# Designing a minibinder against a plant glutaredoxin

The target is a glutaredoxin domain-containing protein from Magnoliopsida.

Target sequence: MEQVTRLAGQRAVVIFGMSSCCMCHTVTSLLRDLGANPMMVELDEDPRGKEMEKALVRLIGRNPAVPAVFIGGRLAGCTDKVMSLHLSGKLVPLLRNAGAVWV

Starting binder: QSRYETVIRALGRGLEAADKSGDEKQMRELIDFVRILMKLHPWSEKEKEKLFYELSKAKKYRDEFREIIFN

Co-folded model of the target and the binder:
């Protein structure tokens, strides 16, 4: 949990994912199209990746818990929640408030 | 650029990744996700057509996407 919290606070947008995950590509593409530059944490390439994966599963309540998106150090959710926030017009304000985009 | 168009483009990039990998489980995850999006959000007929055009690039799954998007 501490490692997830520490990394999630290092940038305005942080995505915990897997290097081969197609939904990670979907979410990353959305955020980049909106003007954000997410920091990617690839759990399959990190020596603490198993610890972090367990922490994310516990935090989110689902398995798999990737992609897990943090905005301004706070959990925004997985792919479904991020897309819902976007389609309802709530994602860009969250990004702006975190300093991830300037509009 | 509408919020729906950015979602369509994002799904297209995820589809390309899943299709290139040949990973059927990831393709099924994406298909299920599209089903959820169609159920939870209102899509205009123009948006449905754009989404279908983008997703039908994965030819193996074209009929399934047609059913999901257009019922």
């Amino acid at each position: 949990m501490e490692q997830v919290t520490r990394l999630a606070g290092q940038r305005a947008v942080v995505i915990f994912g897997m290097s081969s995950c197609c939904m990670c590509h979907t979410v990353t593409s959305l955020l980049r199209d909106l003007g954000a530059n997410p920091m990617m944490v690839e759990l399959d390439e990190d020596p603490r990746g198993k610890e972090m994966e367990k922490a994310l599963v516990r935090l989110i309540g689902r398995n798999p818990a990737v992609p897990a998106v943090f905005i301004g150090g706070r959990l925004a959710g997985c792919t479904d929640k991020v897309m819902s926030l976007h389609l309802s017009g709530k994602l860009v304000p969250l990004l702006r408030n975190a300093g991830a985009v300037w509009v | 650029q509408s919020r729906y168009e950015t979602v369509i483009r994002a799904l297209g990039r995820g589809l390309e990744a899943a299709d290139k990998s040949g990973d059927e489980k990831q393709m099924r995850e994406l298909i299920d996700f599209v089903r959820i999006l169609m159920k939870l959000h209102p899509w205009s007929e123009k948006e449905k057509e754009k989404l279908f055009y983008e997703l039908s690039k994965a030819k193996k799954y074209r009929d399934e996407f047609r059913e999901i998007i257009f019922n």

All structures and effects below are computed predictions, and none has been confirmed by experiment.

## The binder's loop and first helix

H41M, in a binder loop, is predicted to weaken binding. Histidine hydrogen-bonds to target S84 and rests against both S84 and L87, while methionine keeps only the L87 contact. The site probably suits a side chain that offers a polar group as well as a packing surface. The starting design remains the incumbent.

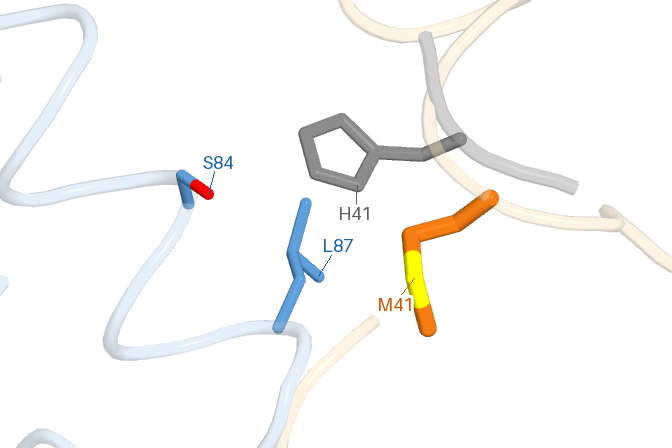
H41M beside target S84 and L87, with the old side chain in gray, the new one in orange and target residues in blue. In every panel, a dashed line is a polar contact in that particular model; the description keeps to bonds found in a majority of the models.

V7A, in binder helix 1, is predicted to improve binding. Alanine still touches target M83 and L87, as valine does, and binder L11 and L37 now reach M83 too. Trimming the side chain may let the surrounding leucines settle onto this hydrophobic patch. The mutant becomes the incumbent.

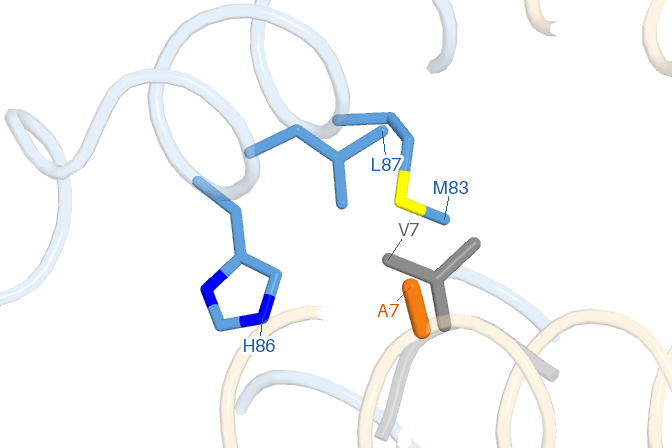
V7A with target M83, H86 and L87.

G14T, further along helix 1, brings a large predicted loss. Glycine only grazes target C22, H25 and T26, whereas threonine leans on C22 and hydrogen-bonds to T26. Despite some new packing nearby, binder T6 loses its hydrogen bond to target H86, binder A10 loses its backbone bond to T26, and binder A7 leaves L87. The added bulk seems to shift the helix, at a cost the local bonds cannot repay. G14 stays.

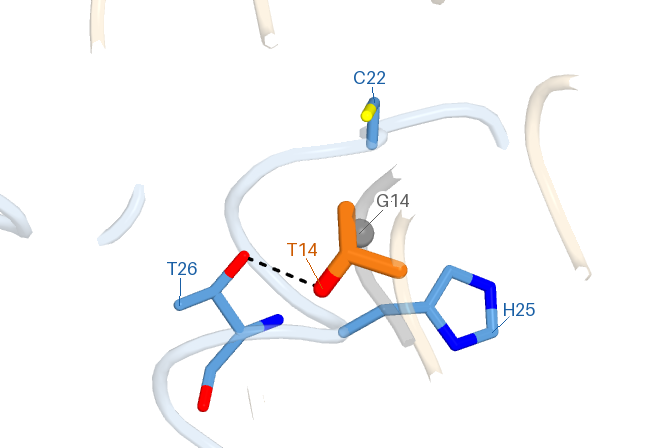
G14T with target C22, H25 and T26.

A7L is predicted to impair binding. Leucine touches the same target M83 and L87 as alanine, but binder L11 comes off M83, and the hydrogen bonds from binder T6 and A10 disappear. New contacts form elsewhere, suggesting a shifted fit. Since alanine also outperforms valine, space here is probably limited, and A7 is kept.

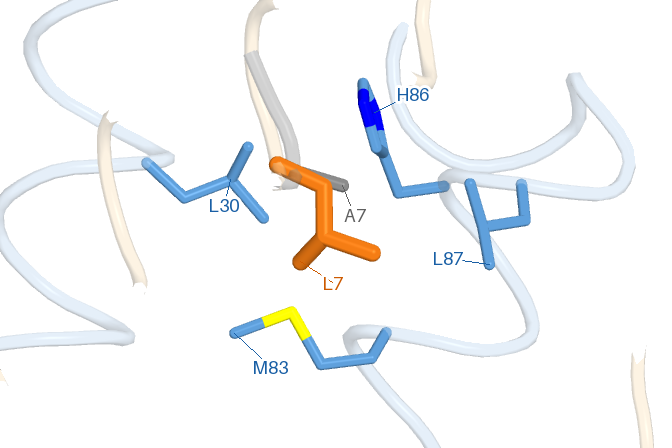
A7L with target L30, M83, H86 and L87.

## The second helix, near target M23 and D80

F33N, in binder helix 2, gives a predicted gain. The phenylalanine lies across target M23, T79, D80 and M83. Asparagine keeps M23 and T79 and hydrogen-bonds to the backbone of D80, so a compact amide may suit this partly polar spot better than an aromatic ring.

The changes spread further. Binder G14 gains a backbone hydrogen bond to target T26, binder I36 meets D80, and binder H41 bonds to S84. Meanwhile, binder A7 loses M83 and binder Q26 loses its bond to target S20. The benefit may therefore come from the whole interface resettling. The incumbent now carries V7A+F33N.

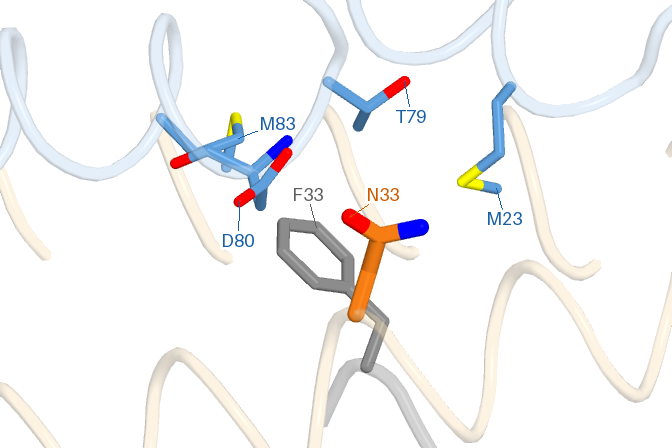
F33N with target M23, T79, D80 and M83.

## Along the first helix

R13V leaves predicted affinity about the same. In the incumbent, this arginine simply lies against target S29, without the salt bridge to target D33 seen in the starting design. Valine preserves the S29 contact and adds H25. The positive charge appears dispensable, but the swap offers no advantage and is not kept.

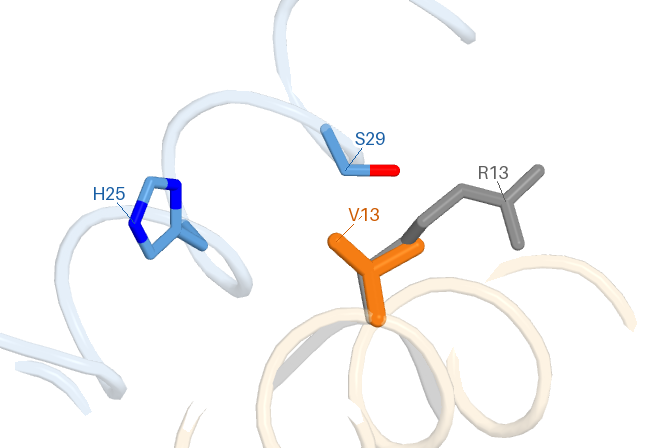
R13V with target H25 and S29.

A17S makes no appreciable difference to predicted binding. Both side chains sit against target C22 and H25, and the serine hydroxyl finds no hydrogen-bond partner on the target. Alanine stays.

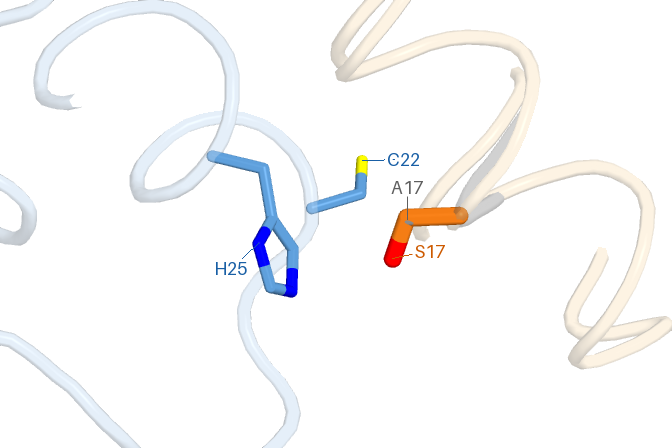
A17S with target C22 and H25.

With T6L, predicted binding holds steady. Threonine's hydrogen bond to target H86 gives way to leucine packing against H86 and D33. The extra surface contact plausibly offsets the missing bond, and the incumbent keeps T6.

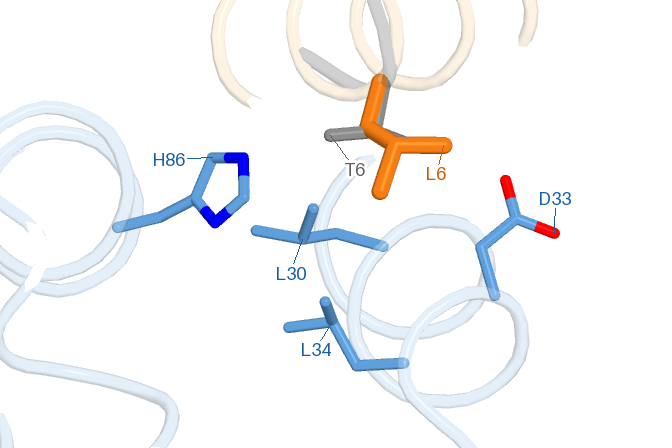
T6L with target L30, D33, L34 and H86.

G14L is predicted to weaken binding sharply. The glycine backbone hydrogen-bonds to target T26, but with leucine the complex cannot be placed reliably, so there are no new contacts to interpret. As with threonine, the likely problem is a side chain where the helix needs to approach closely. The mutant is dropped.

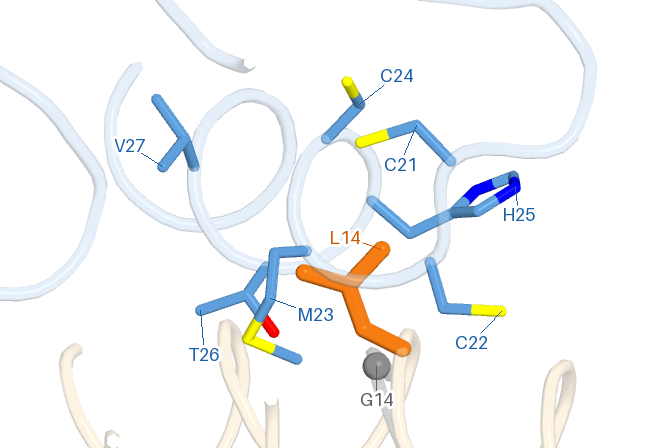
G14L laid onto the earlier design's pose, with target C21, C22, M23, C24, H25, T26 and V27.

A17T is neutral for predicted binding. Threonine contacts target C22 and H25 just as alanine and serine do. This position evidently accepts a small branched side chain, unlike position 14 roughly a helical turn away. The incumbent is unchanged.

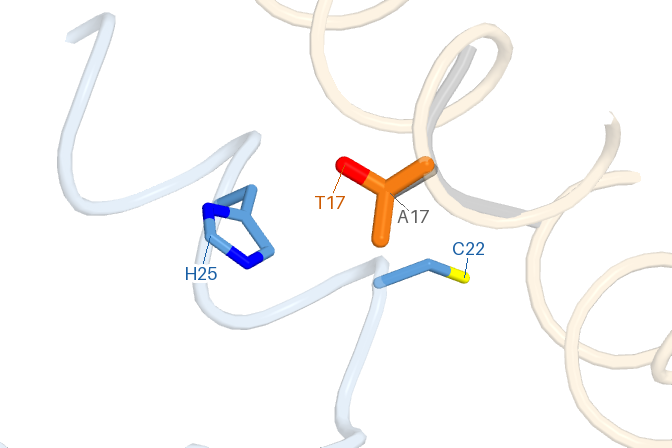
A17T with target C22 and H25.

## Helix 2, facing target S84 and M23

L40S, in binder helix 2, has essentially no effect on predicted affinity. Leucine and serine both merely brush target S84, so there is little interface to lose by removing the hydrophobic side chain. L40 is retained.

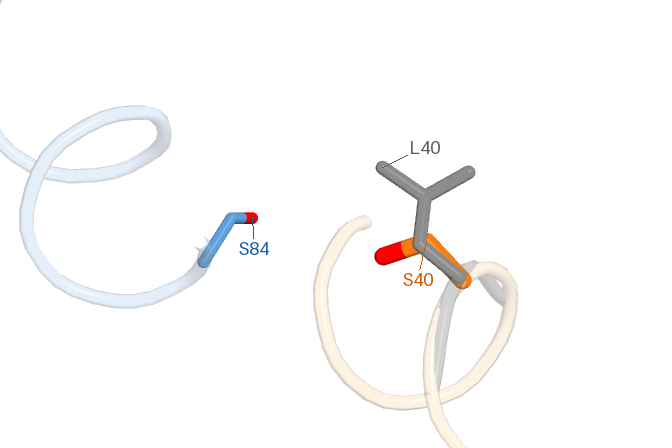
L40S with target S84.

L30W, in the same binder helix, produces a large predicted loss. Tryptophan sits on target M23, as leucine does, but binder A10 and G14 both lose their backbone hydrogen bonds to target T26. A salt bridge from binder R13 to target D33 and a bond from binder Q26 to target S20 do not compensate. The bulky indole probably pushes helix 1 out of position, and leucine stays.

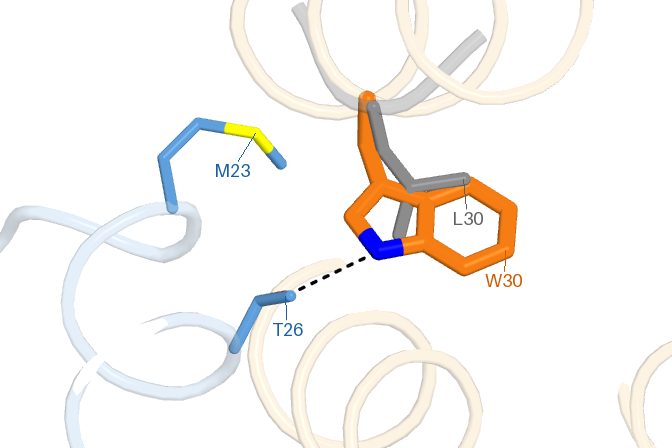
L30W with target M23 and T26.

## Helix 1, facing target D33 and L87

After R9L, predicted affinity is much as before. Arginine forms a salt bridge with target D33, while leucine makes no consistent contact with the target. The ion pair apparently contributes little, as is common where water competes for the charges. The mutation is not adopted.

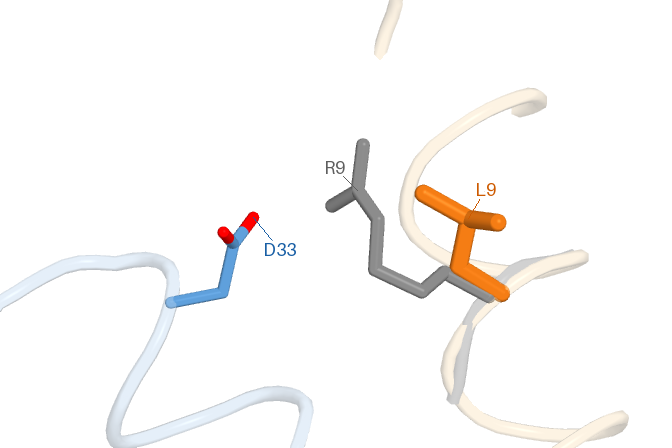
R9L with target D33.

A7G is predicted to neither strengthen nor weaken binding. Alanine's contact with target L87 disappears, and glycine only skims M83 and H86. Read alongside valine and leucine, this suggests that leaving room matters more here than making contact. The incumbent keeps alanine.

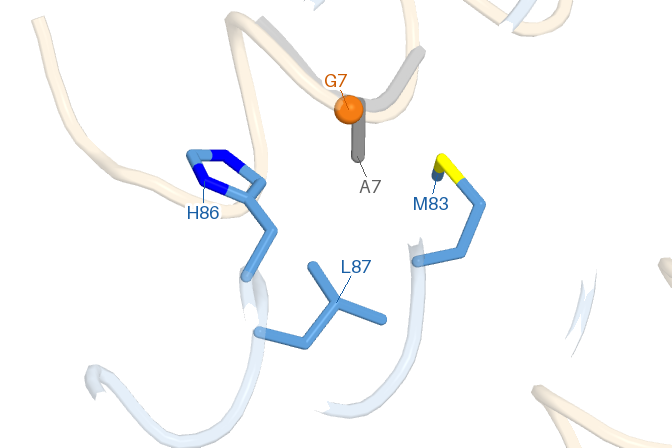
A7G with target M83, H86 and L87.

Y4R leaves predicted binding level. Arginine takes over tyrosine's packing against target L87 and adds a hydrogen bond to its backbone. However, binder R3 loses its own bond to that backbone, and binder A7 comes off L87. The changes seem to cancel, so Y4 stays.

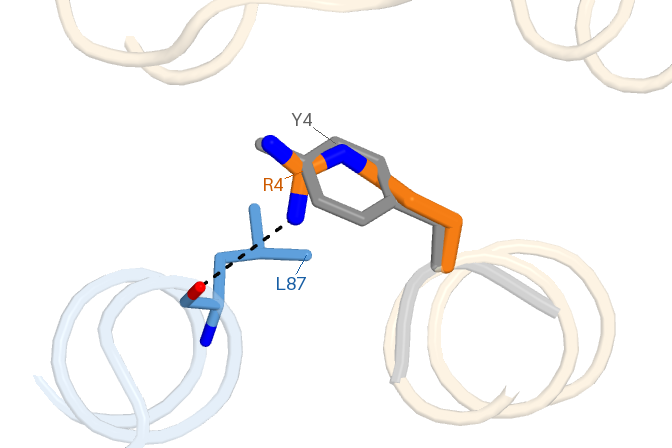
Y4R with target L87.

A10Y is predicted to impair binding. Alanine nestles against target T26 and L30, with a backbone hydrogen bond to T26. Tyrosine instead reaches target S29, L30 and D33, hydrogen-bonding to D33. It gives up T26, binder G14 loses its bond there too, and binder T6 no longer bonds to H86. The ring likely holds the helix away from its close fit, and the mutant is discarded.

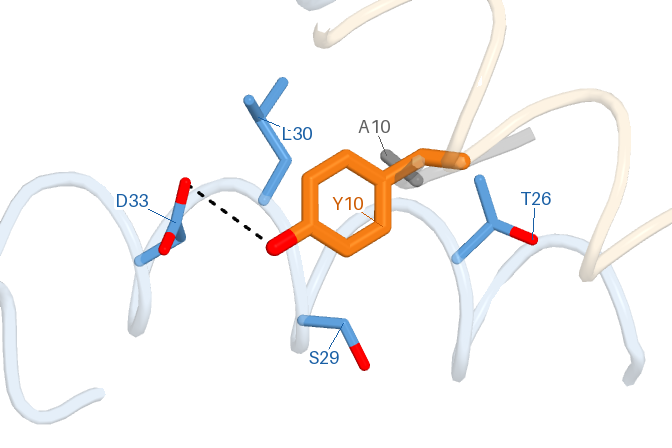
A10Y with target T26, S29, L30 and D33.

## Around target M83 and M23

With L37E, in binder helix 2, predicted affinity is lower. Leucine covers target M83 and L87. Glutamate touches both, plus S84, but forms no salt bridge or hydrogen bond with the target, and binder I36 loses contact with D80. Placing an unpaired charge against a hydrophobic patch is the probable cost. L37 remains.

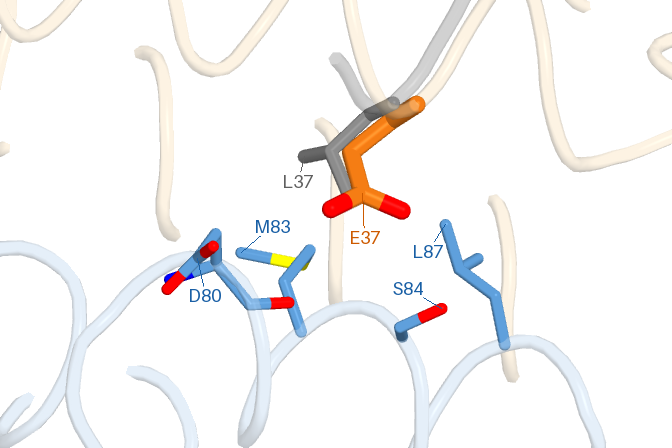
L37E with target D80, M83, S84 and L87.

G14I, in helix 1, is predicted to impair binding severely. Isoleucine presses against target M23 and T26 in place of glycine's backbone bond to T26. A few contacts appear elsewhere, but the hydrogen bonds from binder T6 and A10 and the salt bridge from binder R9 are lost. Polar and hydrophobic replacements both fare badly here, which points to size as the cause. Glycine is kept.

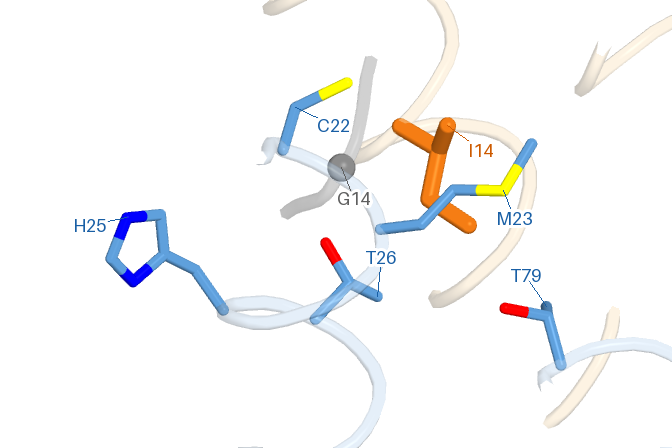
G14I with target C22, M23, H25, T26 and T79.

E29M, in helix 2, causes no clear change in predicted binding. Glutamate's salt bridge with target R62 is exchanged for methionine packing on P64. Either interaction seems acceptable at this target loop, and the incumbent stands.

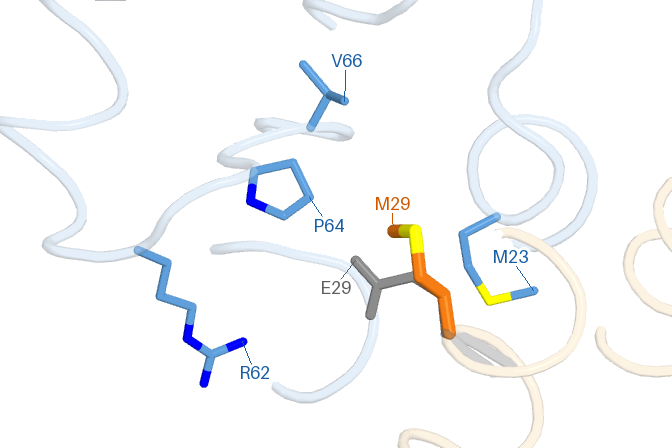
E29M with target M23, R62, P64 and V66.

## What this target asks of a binder

The best design is V7A+F33N. It is predicted to bind much more strongly than the starting design, and its interface is modelled with confidence.

Final binder: QSRYETAIRALGRGLEAADKSGDEKQMRELIDNVRILMKLHPWSEKEKEKLFYELSKAKKYRDEFREIIFN

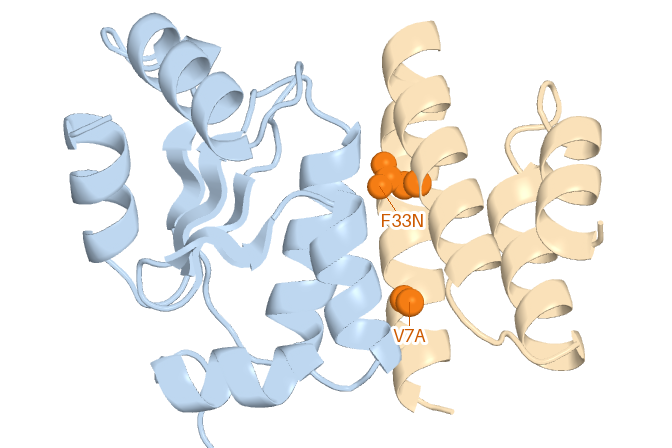
The final complex, with the target in pale blue, the binder in pale orange and the side chains that differ from the start as orange spheres.

Above all, the predictions favor a small-residue face on binder helix 1: alanine or glycine at 7, alanine at 10 and glycine at 14. This appears to let the helix lie close to the target, with the backbone at 10 and 14 hydrogen-bonding to target T26.

Around that face, they favor leucine at binder 30 against target M23 and leucine at 37 against M83 and L87. Polar side chains are preferred at binder 33, where asparagine reaches the backbone of target D80, and at 41, where histidine bonds to S84. Binder R3 and Q26 also form hydrogen bonds to the target, but their importance is untested.

Binder positions 4, 6, 9, 13, 17, 29 and 40 tolerate the substitutions tried, and neither the R9 nor the E29 salt bridge looks essential. The changes to avoid, on these predictions, are added bulk at 7, 10, 14 or 30, an acidic side chain at 37, and loss of the polar contact at 41. A larger residue can make appealing contacts of its own and still lower predicted affinity, apparently by disturbing the fit of its neighbors.